The starting design is an 80-residue minibinder that lays its first and third helices against a group 1 truncated hemoglobin from Colwelliaceae.

Target: MFSLKHAEWLVLLSLSVVSCSTQQSLQQNNLYKALGEREGLTTLVDQFIVEIVKDKEIFPYFAKSSVSHFREGFINHMCAISQGPCEYKGDSMIDIHTGMHITEGDFNRVVELLIRAMEHTGISYPVQNRLLARLAPMREEVIKR

Starting binder: QTLKFIERELKKIYEKAENAKFNDELEEKFESQIEKLNKLIRENDDDDDDDDDDDDDDIHSRIVQYILELDSLLDQAEQQ

On binder helix 1, F5 rests against target F59, A63 and V67, while R8 hydrogen-bonds to the backbone of target A63 and S65. On helix 3, V64, Q65 and L68 cover target V53, V50, I49 and D46, flanked by salt bridges from binder D57 to target K56 and binder D71 to target R71.

Every structure here, and every rise, fall or tie in binding, is a computed estimate rather than a measurement. Each step alters the baseline, the best design so far.

## Step 1

Q: Which direction does predicted binding move with T2F+Q76R?

A: Upward. Binder T2 only grazes target V53 and F59, whereas F2 settles against F59, plausibly because a large ring reaches that aromatic surface better. Position 76 makes no lasting contact either way, and binder S72 gains a hydrogen bond to target R71. Both substitutions enter the baseline.

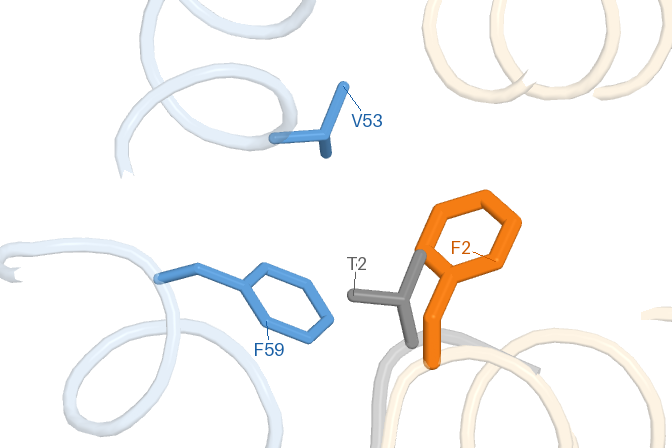
T2F near target V53 and F59, with the old side chain gray, the new one orange and target residues blue. Dashes in these pictures mark polar contacts in a single prediction; the text goes by what most predictions agree on, which may be fewer bonds.

## Step 2

Q: Is R8M+L68I expected to increase affinity for the target?

A: No; a large decrease is expected. Methionine cannot replace the hydrogen bonds from binder R8 to the backbone of target A63 and S65, a likely cost. I68 keeps target D46 and I49 but loses R71, which also trades its bond with binder S72 for a salt bridge with binder D75. The baseline stands.

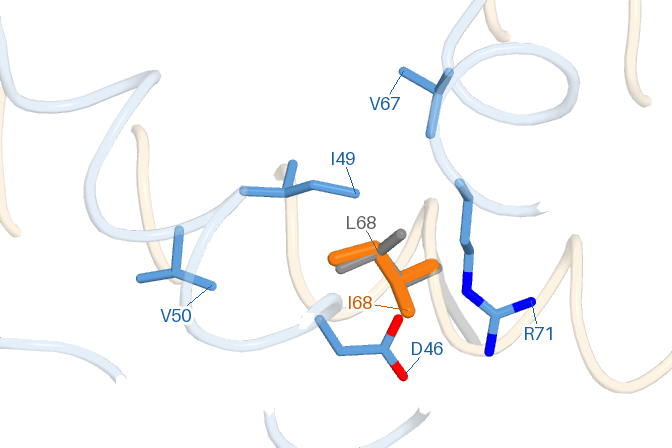
L68I beside target D46, I49 and R71.

## Step 3

Q: Does R8M+N19K+N38K+S61I strengthen binding in the model?

A: No, predicted binding gets much weaker. Binder position 8 again loses its backbone bonds, while 19 and 38 stay clear of the target. The bulkier I61 adds target V50 to its K54 contact, but binder Q65 loses V50. The recurring R8M is a suspect, though it is never tested alone. Nothing is kept.

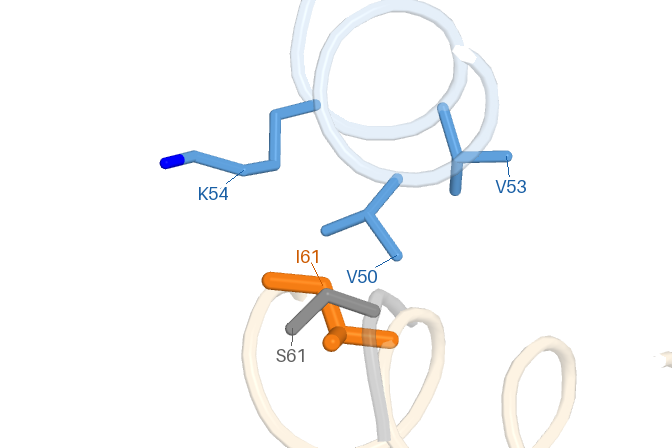
S61I beside target V50, V53 and K54.

## Step 4

Q: True or false: the E9R+V64S+D71E+S72R variant would outperform the baseline in predicted binding.

A: False, it would fall far short, with no reliable placement on the target. In the baseline, binder E9 bonds to the backbone of target V67, V64 covers target V53, and D71 and S72 hold target R71. Serine offers less nonpolar surface, and R72 could repel the target arginine, but the causes cannot be separated. The baseline holds.

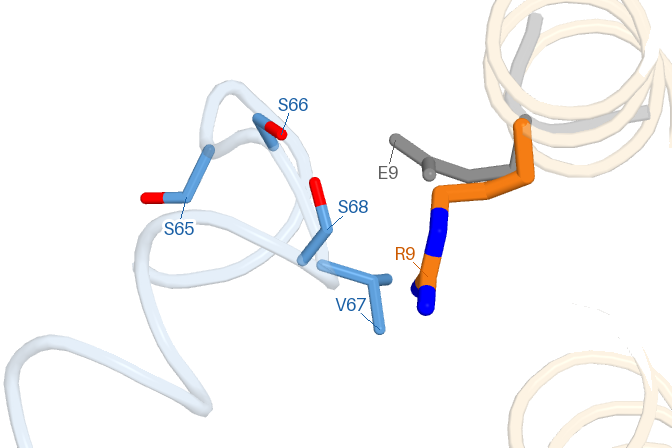
E9R overlaid on the baseline pose, near target S65, S66, V67 and S68.

## Step 5

Q: Which way does modelled binding go with K12E+D58E+S61A+E69Q?

A: Upward. Binder K12 only brushes target S66, but E12 hydrogen-bonds to both S66 and S68. E58, one carbon longer than aspartate, forms a new salt bridge with target K54. A61 keeps its contact with that lysine, and position 69 stays out of the interface. The new polar pairings probably help, and all four substitutions are carried forward.

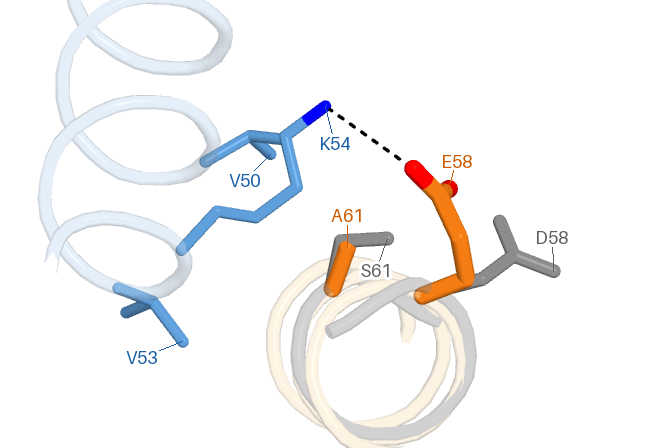
S61A+D58E beside target V50, V53 and K54.

## Step 6

Q: Should E9P+D52V+E58K+L68P be expected to raise affinity?

A: No; a steep drop is expected, and the model cannot settle on a pose. Prolines tend to break helices, and these replace binder residues touching target V67 on one side and D46 and I49 on the other. E58K also puts a positive charge where target K54 had an acidic partner. Loop position 52 had no stable contact to lose. The variant is dropped.

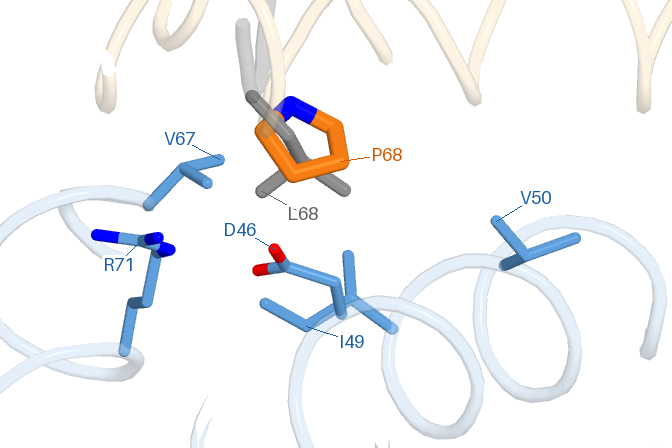
L68P near target D46, I49 and R71.

## Step 7

Q: Does F5V+R8Q+Q65I+L68M tighten predicted binding?

A: No, it gets much weaker, and the binder's position becomes uncertain. Valine is probably too small to span target F59, F62, A63 and V67 as binder F5 does, and glutamine lacks the reach and charge of R8. The residues covering target V50, D46 and I49 change too, so the blame may be shared. The baseline is unchanged.

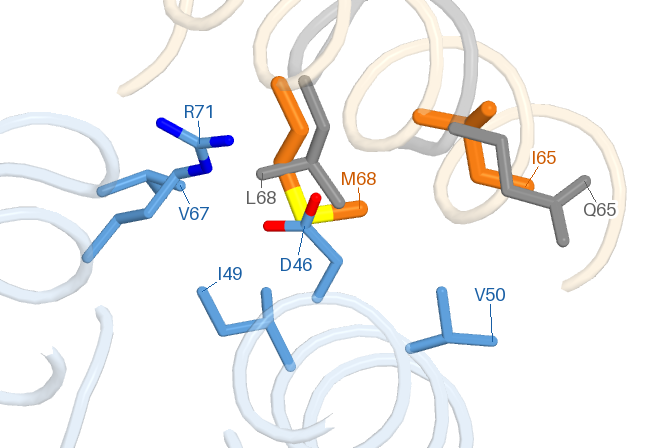
Q65I+L68M near target D46, I49 and V50.

## Step 8

Q: True or false: in the model, D57N+E58G+I67Q+L68N would bind better than the baseline.

A: False, it would do far worse, yielding no trustworthy pose. Binder positions 57 and 58 lose the charges that pair with target K56 and K54, and glycine may loosen the helix. Polar side chains also replace I67, which skims target V67, and L68, which rests on target D46 and I49. None is retained.

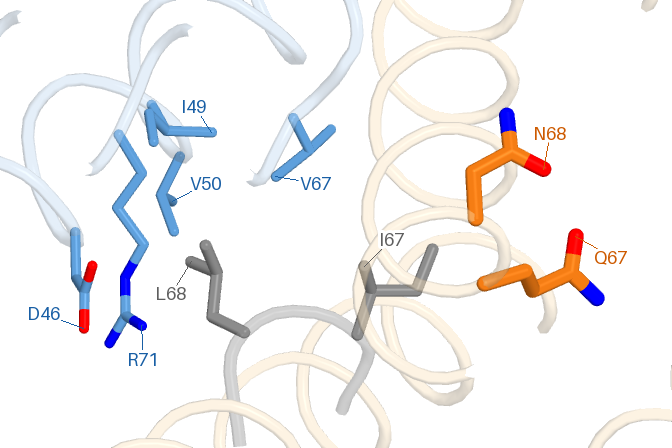
I67Q+L68N overlaid on the baseline pose, near target D46, I49 and V67.

## Step 9

Q: Where does Q65L+L68I take predicted binding?

A: Sharply downward. Binder L65 still touches target V50, and I68 keeps target D46 and I49 while adding R71. Across the interface, binder E12 and K16 lose their hydrogen bonds to target S68. The local contacts do not explain so large a fall. The baseline stays.

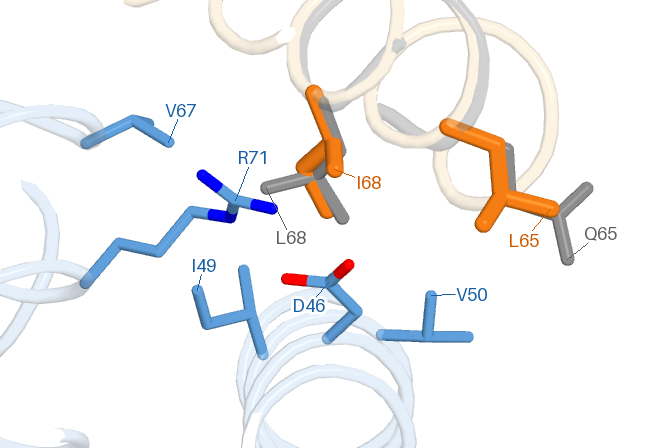
Q65L+L68I beside target D46, I49, V50 and R71.

## Step 10

Q: Is higher affinity expected from E9N+N23S+E31K+L68I?

A: Yes, an increase is expected. Binder E9 bonds to the backbone of target V67, while N9 also reaches that of S65, plausibly because an amide both donates and accepts hydrogen bonds. I68 adds target R71, and positions 23 and 31 remain off the interface. Binder F5 gains target V53 and binder V64 gains V50, although E12 loses target S68.

All four substitutions join the baseline. Since L68I also appears in two losing variants, its company seems to matter.

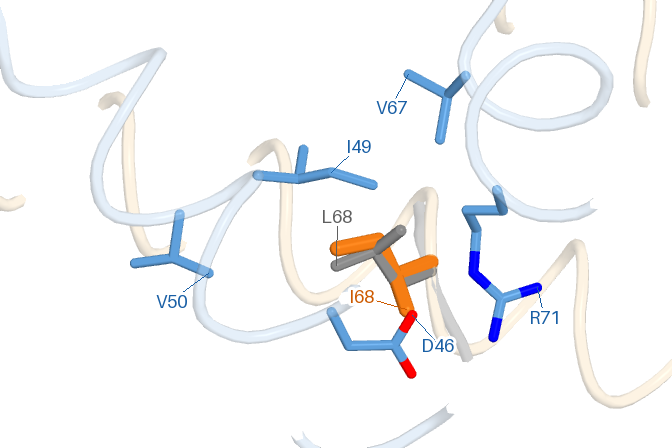
L68I with target D46, I49, V50 and R71.

## Step 11

Q: Does R8T+A61Q+V64Q+D71M strengthen computed binding?

A: No, it gets far weaker, with no dependable pose. Threonine is probably too short to copy the bond from binder R8 to target A63. Glutamines bring polar bulk against target K54 and the nonpolar V50 and V53, and methionine cannot keep the salt bridge to target R71. The variant is set aside.

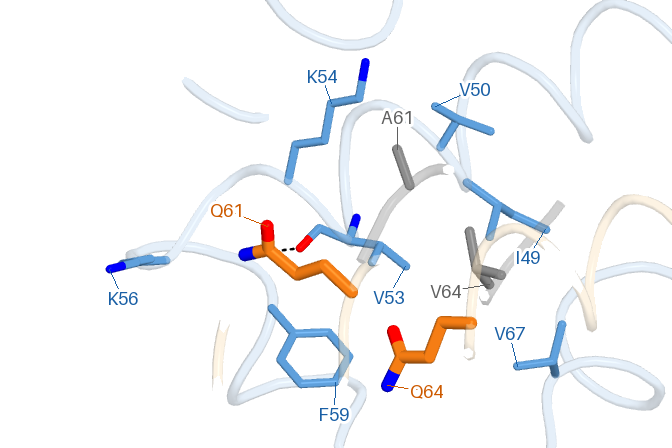
A61Q+V64Q near target V50, V53 and K54.

## Step 12

Q: True or false: R8T+E58R+V64R+I67T would beat the baseline in predicted binding.

A: False, it would trail badly, and its placement is unresolved. Besides removing binder R8, it sets one arginine opposite target K54 and another over the nonpolar V50 and V53. Threonine offers target V67 less hydrophobic surface than binder I67 does. Any of these could hurt, and the baseline remains.

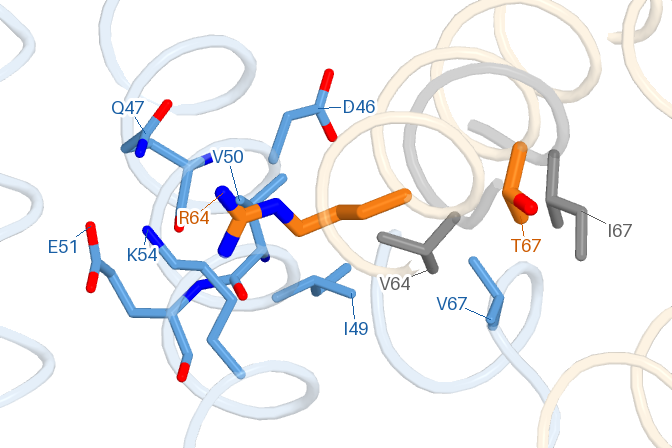
V64R+I67T overlaid on the baseline pose, near target V50, K54 and V67.

## Step 13

Q: In which direction does F5L+N9D+D57E+E58S move modelled binding?

A: Far downward, and the binder shifts. L5 leaves the hydrophobic patch that F5 fills and lies against target K64 and S65. D9 bonds to target S66 and the backbone of V67 and S68. E57 keeps the salt bridge to target K56, but S58 loses the one to K54. Binder F2 and R8 also lose their contacts, so the new bonds apparently cannot replace the old anchors. Nothing carries forward.

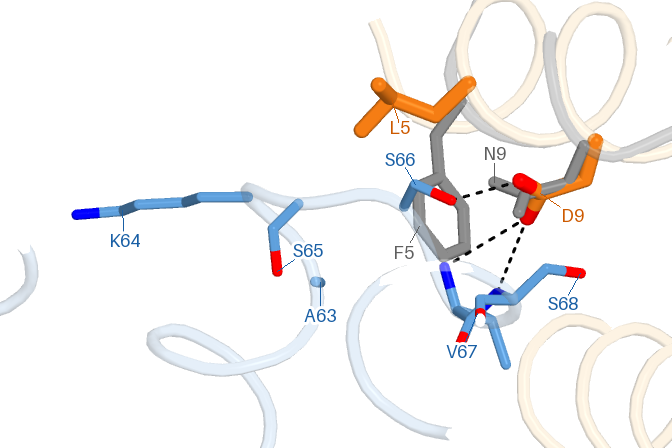
F5L+N9D near target A63 through S68, with the old binder overlaid on the new pose.

## Step 14

Q: Is F5L+A61E expected to improve affinity?

A: No; a large decrease is expected. Binder L5 keeps target F59, F62 and A63 and gains a backbone bond to A63, but misses V53 and V67. Position 61 trades target K54 for V50, placing an acid against a nonpolar side chain. Binder R8 loses target A63 and K64. Leucine may underfill the patch, though A61E could also contribute. The baseline is kept.

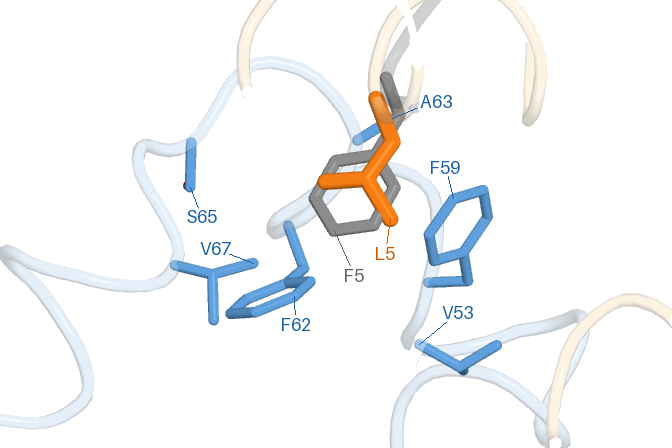
F5L among target V53, F59, F62, A63 and V67.

## Step 15

Q: Does F2S+F5Y+R8L+I68K make predicted binding stronger?

A: No, it gets much weaker, and no convincing pose emerges. Serine removes the ring against target F59, tyrosine adds a hydroxyl to a largely nonpolar site, and leucine cannot form the side-chain bond to target A63. Binder K68 could pair with target D46, but its neighbors would also include I49 and the positive R71. All four are discarded.

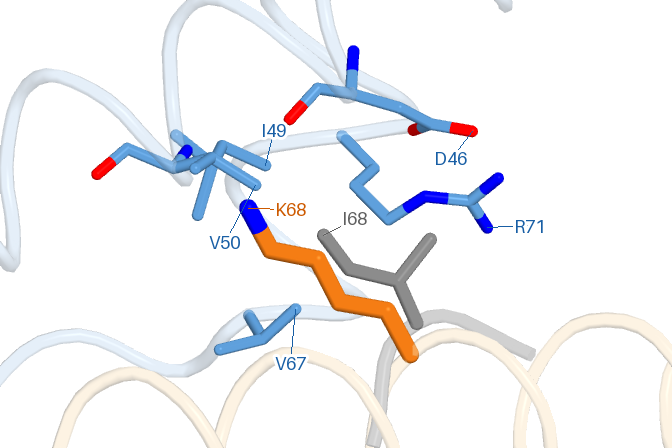
I68K overlaid on the baseline pose, near target D46, I49 and R71.

## Step 16

Q: True or false: Q1V+D71K would outdo the baseline in computed binding.

A: False, it would do much worse. Binder V1 hardly reaches target F59 and A63, where Q1 rests. K71 lies against target V67 and S68 but gives up the hydrogen bond to S68 and the salt bridge to target R71. Charge reversal is a likely cause, though it is not isolated. The baseline is retained.

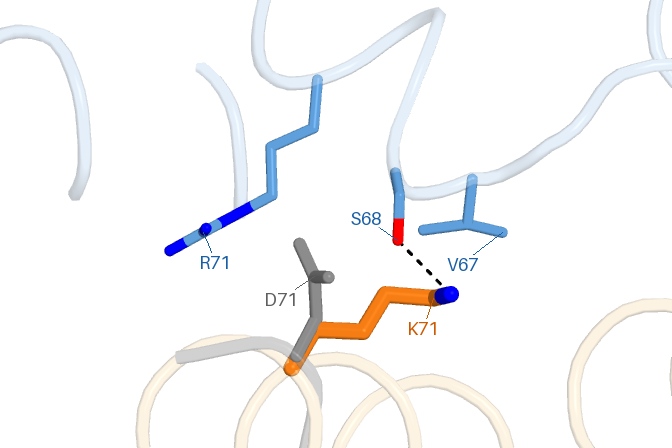
D71K beside target V67, S68 and R71.

## What the predictions favor

The best design is the baseline from step 10, carrying T2F+Q76R, K12E+D58E+S61A+E69Q and E9N+N23S+E31K+L68I. It is predicted to bind far better than the start, with a confidently modelled interface.

Final binder: QFLKFIERNLKEIYEKAENAKFSDELEEKFKSQIEKLNKLIRENDDDDDDDDDDDDDEIHARIVQYIIQLDSLLDRAEQQ

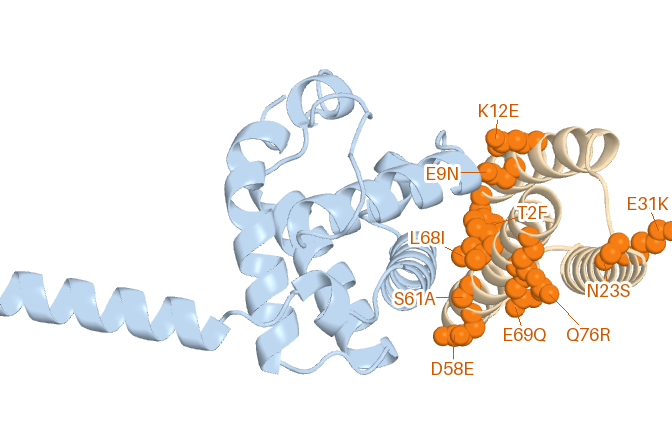
The final complex, with the target pale blue, the binder pale orange and side chains that differ from the start as orange spheres.

Substitutions always come in groups here, so preferences at single positions are inferences. The predictions favor a hydrophobic center: binder F5 across target V53, F59, F62, A63 and V67, with F2 also on F59. Helix 3 completes it with V64 on target V50 and V53, I67 on target V67, and isoleucine or leucine at 68 on target I49. A small residue suits binder position 61, and Q65 is best left in place.

Around that center, the target's loop favors hydrogen-bonding partners: binder R8 and N9 for its backbone, E12 for target S66, and K16 for target S68. Its positive residues favor acids, with binder D57 facing K56, E58 facing K54, and D71 and D75 facing R71.

The predictions argue against replacing binder R8 or F5, putting polar residues at 64 or 67, reversing the charge at 58 or 71, and placing proline in the binding helices.